The binder covers a surface of a DUF2087 domain-containing protein from Bacillota that runs from a group of helices across short strands and their adjoining loops. Tyrosines and charged side chains line the helical part, while the strands and loops mix small nonpolar residues with polar and charged ones. The binder is an antibody Fv with a heavy chain (HC) and a light chain (LC). All structures and binding changes here are computed predictions, not measurements.

Target sequence: MKNKNLDAFYQKMPFHIHQIPRKQEPRYMILTLAAAQLPDQELSEQELNAILKPMYEDFVELRRYLVDYGLLTRSRDGSCYHVVCPDLN

Starting design: VH: QVQLVQSGAEVKKPGASVKVSCKASGYTFTDHNINWMRQAPGQGLEWMGWIVPDNGLTTYADKFQGRVTFTLDTSISTAYMELSRLRSDDTAVYYCARIFNNPRSRYIDKWGQGTLVTVSS VL: DVVMTQSPLSLPVTLGQPASISCRSSQSLLLRKGIYFLHWYLQKPGQSPQLLIYLASNRAWGVPDRFSGSGSGTDFTLKISRVEAEDVGVYYCMQNLGLTHTFGQGTKLEIK

Backbone model:
């Protein structure tokens, strides 16, 4: 059930989100796929935005969702980010 | 020191609603999500959902979708849980808890003292 | 939802003896590089739950070193090397890898 309807929301090659789902379960699944694209390293906001920009038109919204769902952590002063995500393969 | 202080026990009739408050202190309220759980008498813990204090984004467990609402008053560092159309099997202790996030982790690290809600006719 | 199954559900132990509690998940709890989103909580009589172990094996602040956690994939264990009277209560495992957070049924530890 959770995996069946994702194809309408994104393309795999190159990874791009067409629409962030409105329902919480498919939304979390799409966000998890986006988090899986990020390198496992500390990133400045500028570095992170450069990676997110080709993923989704409103990359600021994407970044905020990743933080809100706990798939990305942000330092208190906003100077650095680090990905937290399940192993998808 | 981090504290989560909840409102007092409530007795309700079936069909009513209840609103439980959770006041946070000892940390920056908007830095950490607030979870809600409940525990029926003699039973285990059940997750109800969470809310992001920074922007009000909510996630609800499917079982409670449509009956539960999480809200905030950030000016007083307080989260609220409202459960409507109460049934006798909603009798439980309701807990708020803080989700602590760090660079490679998220977990619940602090719990409120609990609020007993009794639903009886 | 990810189902968390604990055993035993009741654990009578003699003071000073070791205790072991098992937790199994219906899906892998692996985040990455051996990191598992599996946590252990103790609910002492009349109290709210408190964190003991996070990420399968890390003791929370103030937790004695007689508590240890281990495991991988779907199988996890909490061990108490020497049970003390203050260890009485109900132990819960919990996963939060997915969108929903789920708890095991609880293991009631008692002094016999």

Residues are numbered sequentially along each chain, not by an antibody scheme. Binder residues carry the prefix HC or LC, and unprefixed residues belong to the target. Each round alters the working design, the best variant so far, and is judged against it.

Round 1 makes the substitution HC D31→Y in CDR-H1, where the aspartate forms a salt bridge with R76 in a target loop. With tyrosine in place, the binder is predicted to bind worse. The variant cannot be placed reliably on the target, so its contacts are unknown, but a neutral ring probably fails to replace the lost charge pair. The aspartate stays.

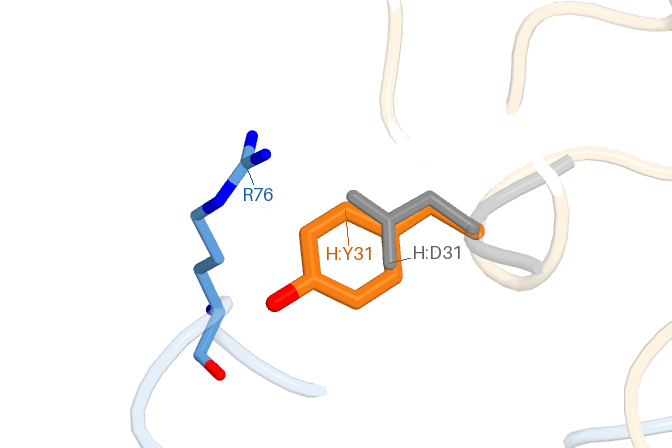
HC D31→Y overlaid on the earlier pose beside R76, with the old side chain gray, the new one orange and the target residue blue. The close-ups each come from a single predicted structure, whose polar contacts are dashed; the text follows the consensus of the predictions, so the two can differ.

Round 2 tries LC F37→W in CDR-L1, where the phenylalanine rests against V84. What this does, in essence, is leave predicted binding as it was. Tryptophan also lies against V84, while HC R104 gains a salt bridge to D40 and HC P103 loses its backbone hydrogen bond to H82. Either ring seems able to cover the small valine, and the working design is unchanged.

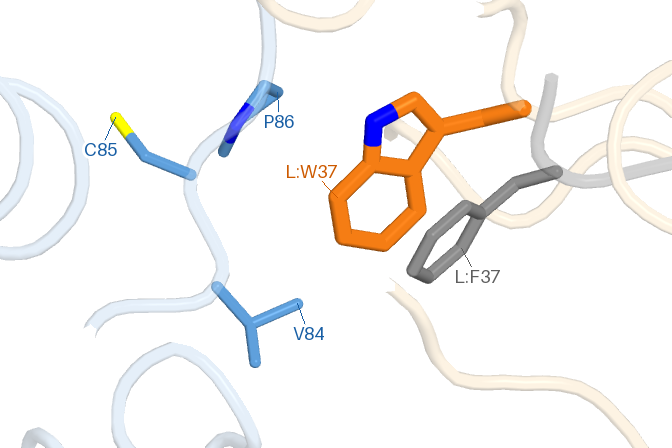
LC F37→W with target residues V84, C85 and P86.

For round 3, consider HC D54→R in CDR-H2, which replaces an aspartate paired with R64. Modelled binding worsens, and no dependable pose emerges. The likely cause is charge reversal, which would turn attraction to the target's arginine into repulsion. The substitution is dropped.

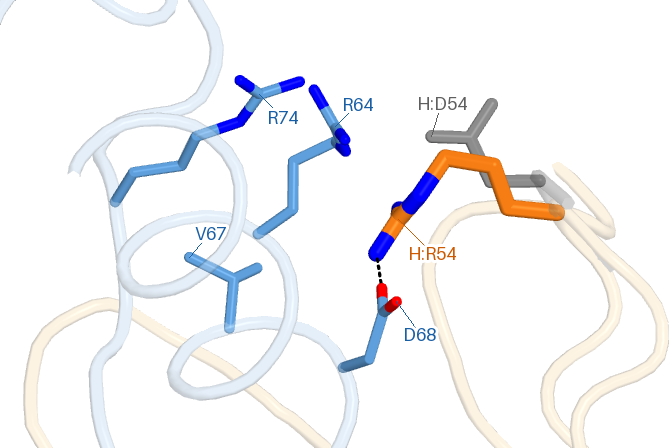
HC D54→R with target residues R64, V67, D68 and R74.

Round 4 introduces LC R32→Y in CDR-L1. The arginine lies against the loop residue D40 and forms a salt bridge with it. When tyrosine enters the working design, predicted binding declines sharply. The arrangement of the complex becomes uncertain, but a hydroxyl is presumably a poor substitute for a positive charge beside a carboxylate. Arginine is retained.

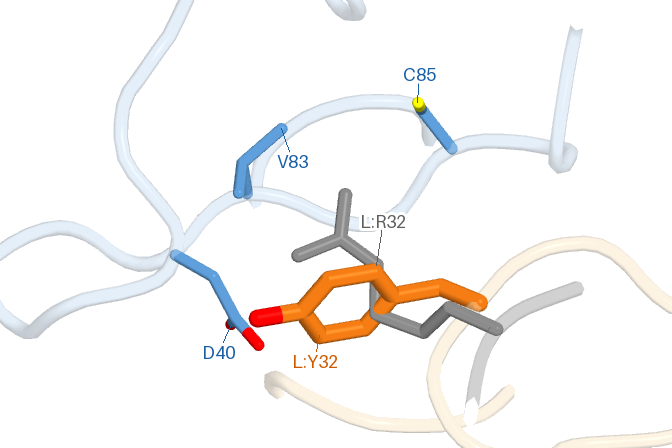
LC R32→Y overlaid on the earlier pose, with target residues D40, V83 and C85.

Round 5 combines HC T28→E with LC R32→H. The threonine, in CDR-H1, hydrogen-bonds to R76, and the arginine pairs with D40. With both substitutions in place, the binder is expected to bind worse, and its pose is too doubtful to yield contacts. Histidine is short and mostly uncharged at neutral pH, so losing the D40 salt bridge is a reasonable explanation, although the glutamate's effect cannot be separated. Neither change is kept.

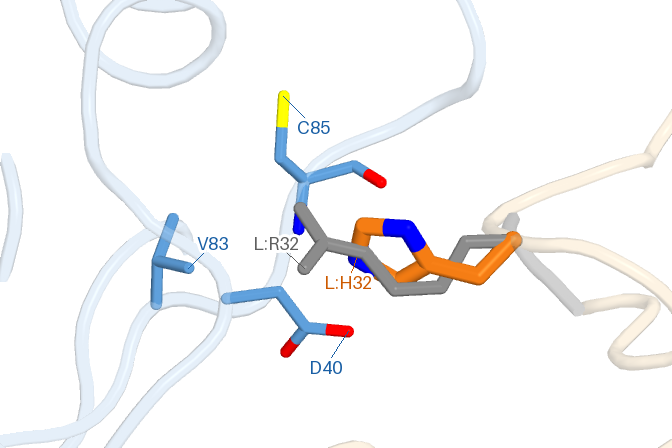
LC R32→H with target residues D40, V83 and C85.

Round 6 moves to CDR-H3 with HC R104→Y, replacing an arginine that leans on the strand residue H82. The effect is to leave computed binding about where it was. Tyrosine contacts D87 instead, LC R32 gains contact with V83, and the backbone hydrogen bond from HC P103 to H82 disappears. These gains and losses may roughly cancel, and the working design keeps its arginine.

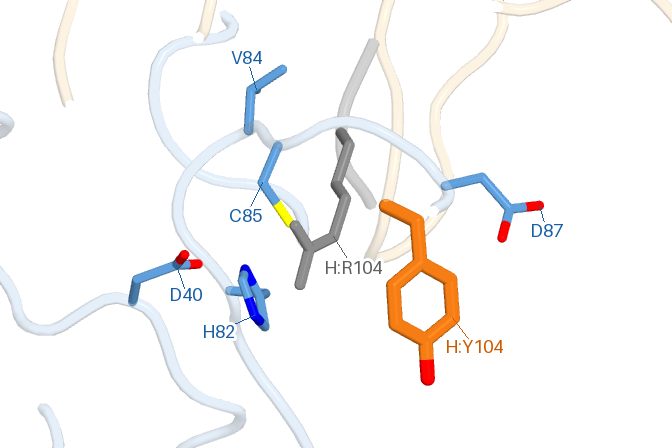
HC R104→Y with target residues D40, H82, V84, C85 and D87.

In round 7, take LC R32→F, which again replaces the salt-bridge partner of D40. It greatly worsens predicted binding and leaves no trustworthy pose, so it is set aside. Every variant lacking this arginine has fallen behind, which suggests that the site needs a long, positively charged side chain and that a ring's bulk cannot compensate.

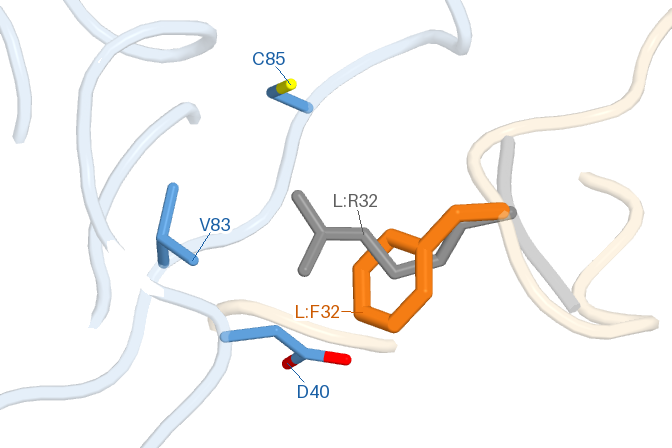
LC R32→F overlaid on the earlier pose, with target residues D40, V83 and C85.

Round 8 tests LC L99→F in CDR-L3, where the leucine sits among the helical residues Q24, E25, Y28 and Y69. When phenylalanine is introduced, modelled binding holds steady. The ring keeps contact with Q24, E25 and Y28 but not Y69. This patch apparently accepts either hydrophobic side chain without rewarding the larger one, so leucine remains.

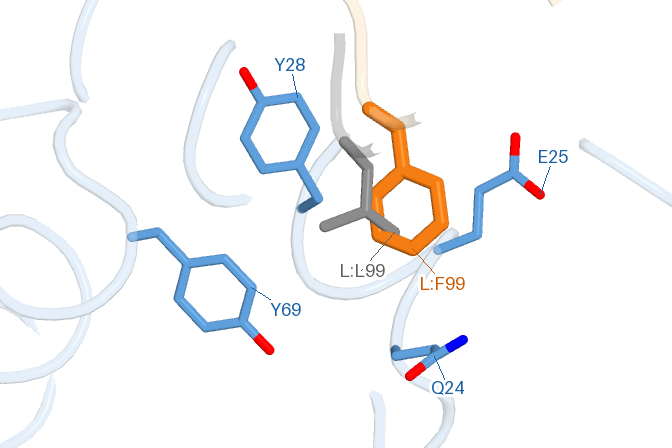
LC L99→F with target residues Q24, E25, Y28 and Y69.

Round 9 pairs HC T28→D with HC N55→S. The threonine hydrogen-bonds to R76, and the asparagine, in CDR-H2, to D68 on a target helix. With the pair in place, the binder is predicted to bind better. Serine preserves the bond to D68, the aspartate only grazes R76, and HC P103 loses its backbone bond to H82. These contacts do not explain the gain, and neither substitution can be credited alone. Both enter the working design.

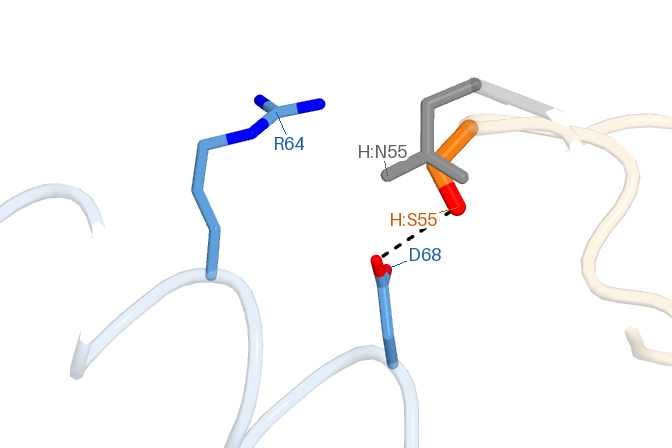
HC N55→S with target residues R64 and D68.

Round 10 applies HC D28→N to the new aspartate at the fringe of R76. What the amide does is leave expected binding essentially unchanged. Asparagine makes equally slight contact with R76, suggesting that a negative charge matters little at this position. The aspartate is carried forward.

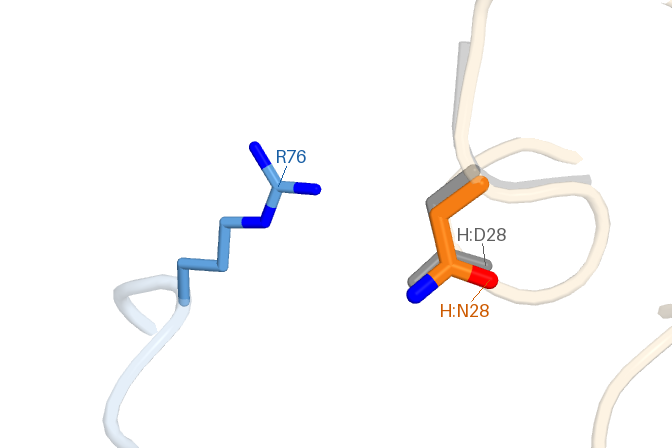
HC D28→N with target residue R76.

For round 11, consider HC T59→F in CDR-H2, where the threonine only brushes Q24 and Y69. Predicted binding stays much the same. The ring settles against Q24, whose hydrogen bond to the binder backbone shifts from HC Y60 to HC T58, while HC L57 loses contact with Y65. The extra bulk seems to trade one contact for another, and it is not adopted.

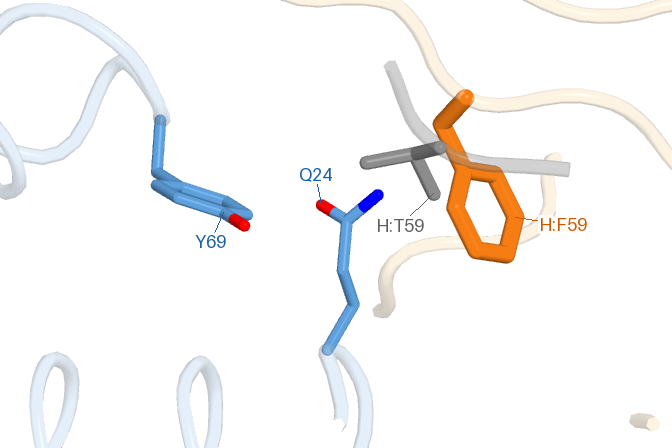
HC T59→F with target residues Q24 and Y69.

Round 12 makes HC N102→G in CDR-H3, removing a side chain with only marginal contact to T73 and V84. When glycine is introduced, computed binding improves. The glycine merely skims T73, so no new contact accounts for the result. It may let the loop take a more favorable backbone shape, or spare the cost of partly burying an unpaired amide. It joins the working design.

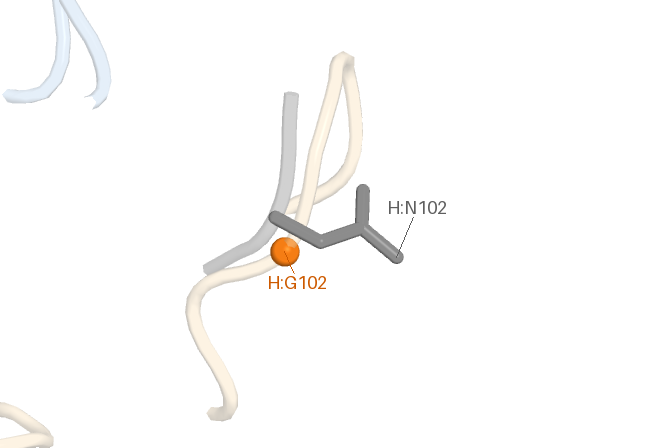
Close-up of HC N102→G.

Round 13 tries LC L97→Y in CDR-L3. The leucine's side chain rests on P86, and its backbone hydrogen-bonds to Y28. With tyrosine in place, the binder is predicted to bind worse. Contact with P86 survives, but the Y28 bond is lost, as is a hydrogen bond from LC R32 to the backbone of C85. HC R106 gains contact with G70 and LC K33 a salt bridge to D40, evidently without making up the difference. The ring may unsettle the neighboring LC loops, and leucine stays.

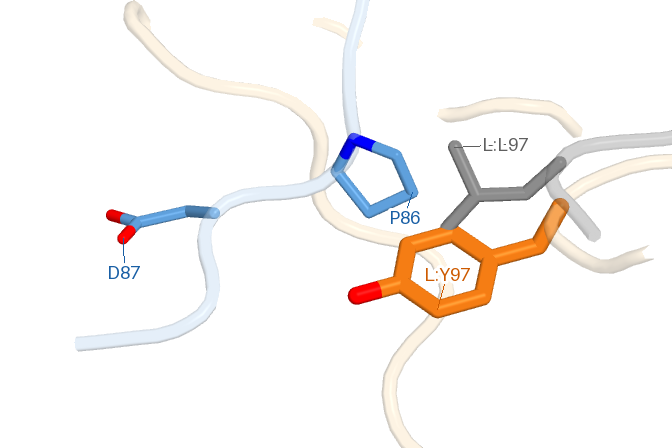
LC L97→Y with target residues P86 and D87.

Round 14 puts a smaller residue at the same site between P86 and Y28, with LC L97→V. What this does is reduce modelled binding. Valine still meets P86, but the same hydrogen bonds to Y28 and C85 disappear, and HC D54 now lies near the like charge of D68. Since both a larger and a smaller residue fall short, leucine's particular shape probably helps seat the LC loops. It is again retained.

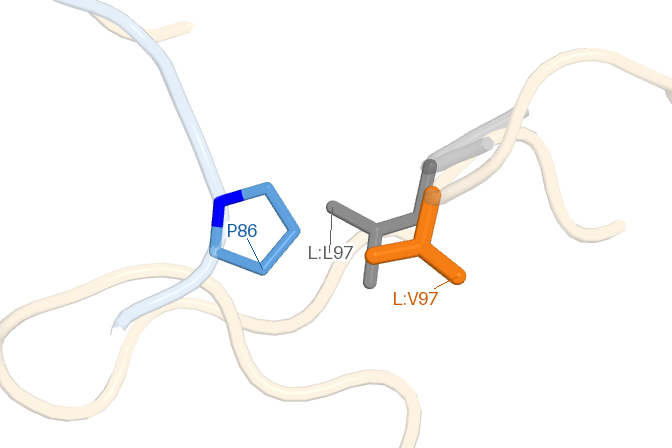
LC L97→V with target residue P86.

In round 15, consider HC D28→N once more, now in a working design whose aspartate forms a salt bridge with R76. Predicted binding is little affected, even though the asparagine has no lasting contact with the target. This salt bridge therefore appears dispensable, perhaps because it is exposed to water at the edge of the interface. The working design stays as it is.

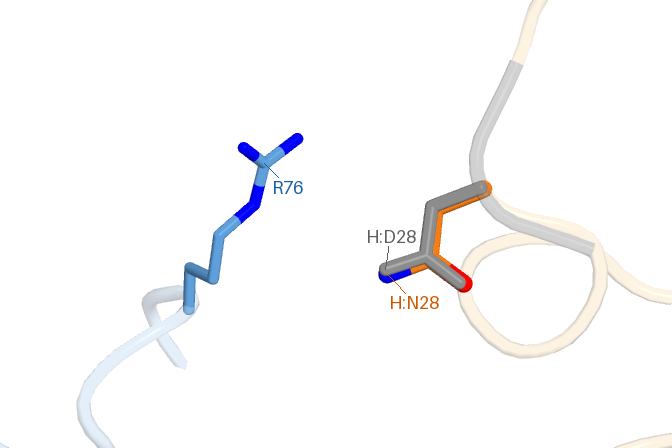
HC D28→N beside target residue R76.

Round 16 introduces HC P103→W in CDR-H3, where the proline now makes no consistent contact with the target. When tryptophan takes its place, predicted binding improves greatly. The indole spreads over E42, T73, S75, C80, Y81 and H82. Its neighbor HC R104 gains contact with V84, a hydrogen bond from its own backbone to T73, and another to the backbone of V83. Meanwhile LC L97 loses its bond to Y28, and LC L99 its contact with Q24. The broad ring probably covers underused strand and loop surface, and removing proline may also free the loop to settle. The substitution is kept.

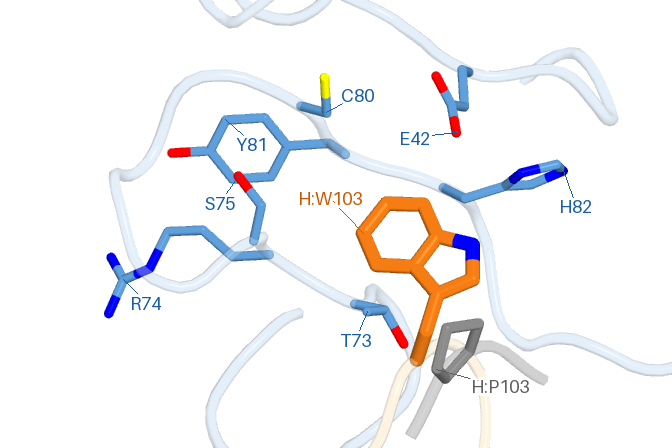
HC P103→W with target residues E42, T73, R74, S75, C80, Y81 and H82.

The best design of the series carries HC T28→D, HC N55→S, HC N102→G and HC P103→W, with the LC unchanged. It is predicted to bind far better than the start, and its interface is modelled with confidence.

Final design: VH: QVQLVQSGAEVKKPGASVKVSCKASGYDFTDHNINWMRQAPGQGLEWMGWIVPDSGLTTYADKFQGRVTFTLDTSISTAYMELSRLRSDDTAVYYCARIFNGWRSRYIDKWGQGTLVTVSS VL: DVVMTQSPLSLPVTLGQPASISCRSSQSLLLRKGIYFLHWYLQKPGQSPQLLIYLASNRAWGVPDRFSGSGSGTDFTLKISRVEAEDVGVYYCMQNLGLTHTFGQGTKLEIK

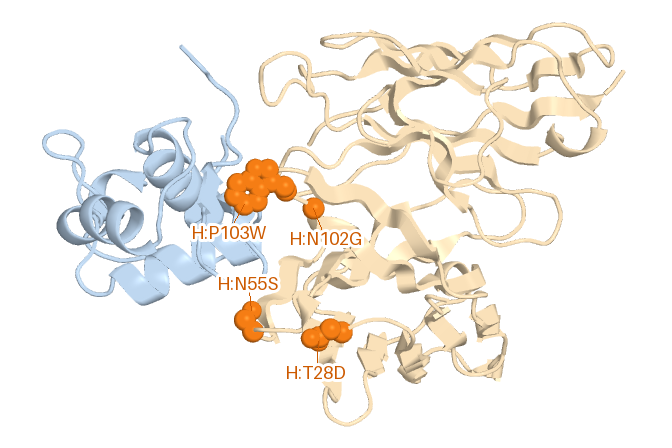
The final complex, with the target pale blue, the binder pale orange and side chains that differ from the start as orange spheres.

Against this target, the predictions favor a CDR-H3 that lays a large aromatic side chain across the strands, as HC W103 does, with glycine just before it. They also favor complementary charges: LC R32 facing D40, HC D31 facing R76, and aspartate over arginine at HC 54, although its salt bridge to R64 is absent from the final model. Nonpolar side chains cover the loop from V84 to P86, through LC L31, an aromatic ring at LC 37 and leucine at LC 97. On the helices, HC W50, HC V52, HC L57 and LC L99 supply packing, while the small polar HC S55 hydrogen-bonds to D68. Of those helix-packing residues only LC L99 is varied, so the roles of the others rest on modelled contacts alone.

The predictions disfavor aromatic replacements at LC 32 or HC 31, charge reversal at HC 54, and tyrosine or valine at LC 97. They offer little for a larger or added ring at LC 37, LC 99, HC 59 or HC 104, or for charge at HC 28. Added bulk is rewarded in the predictions where it reaches a broad stretch of underused target surface, as it does at HC 103.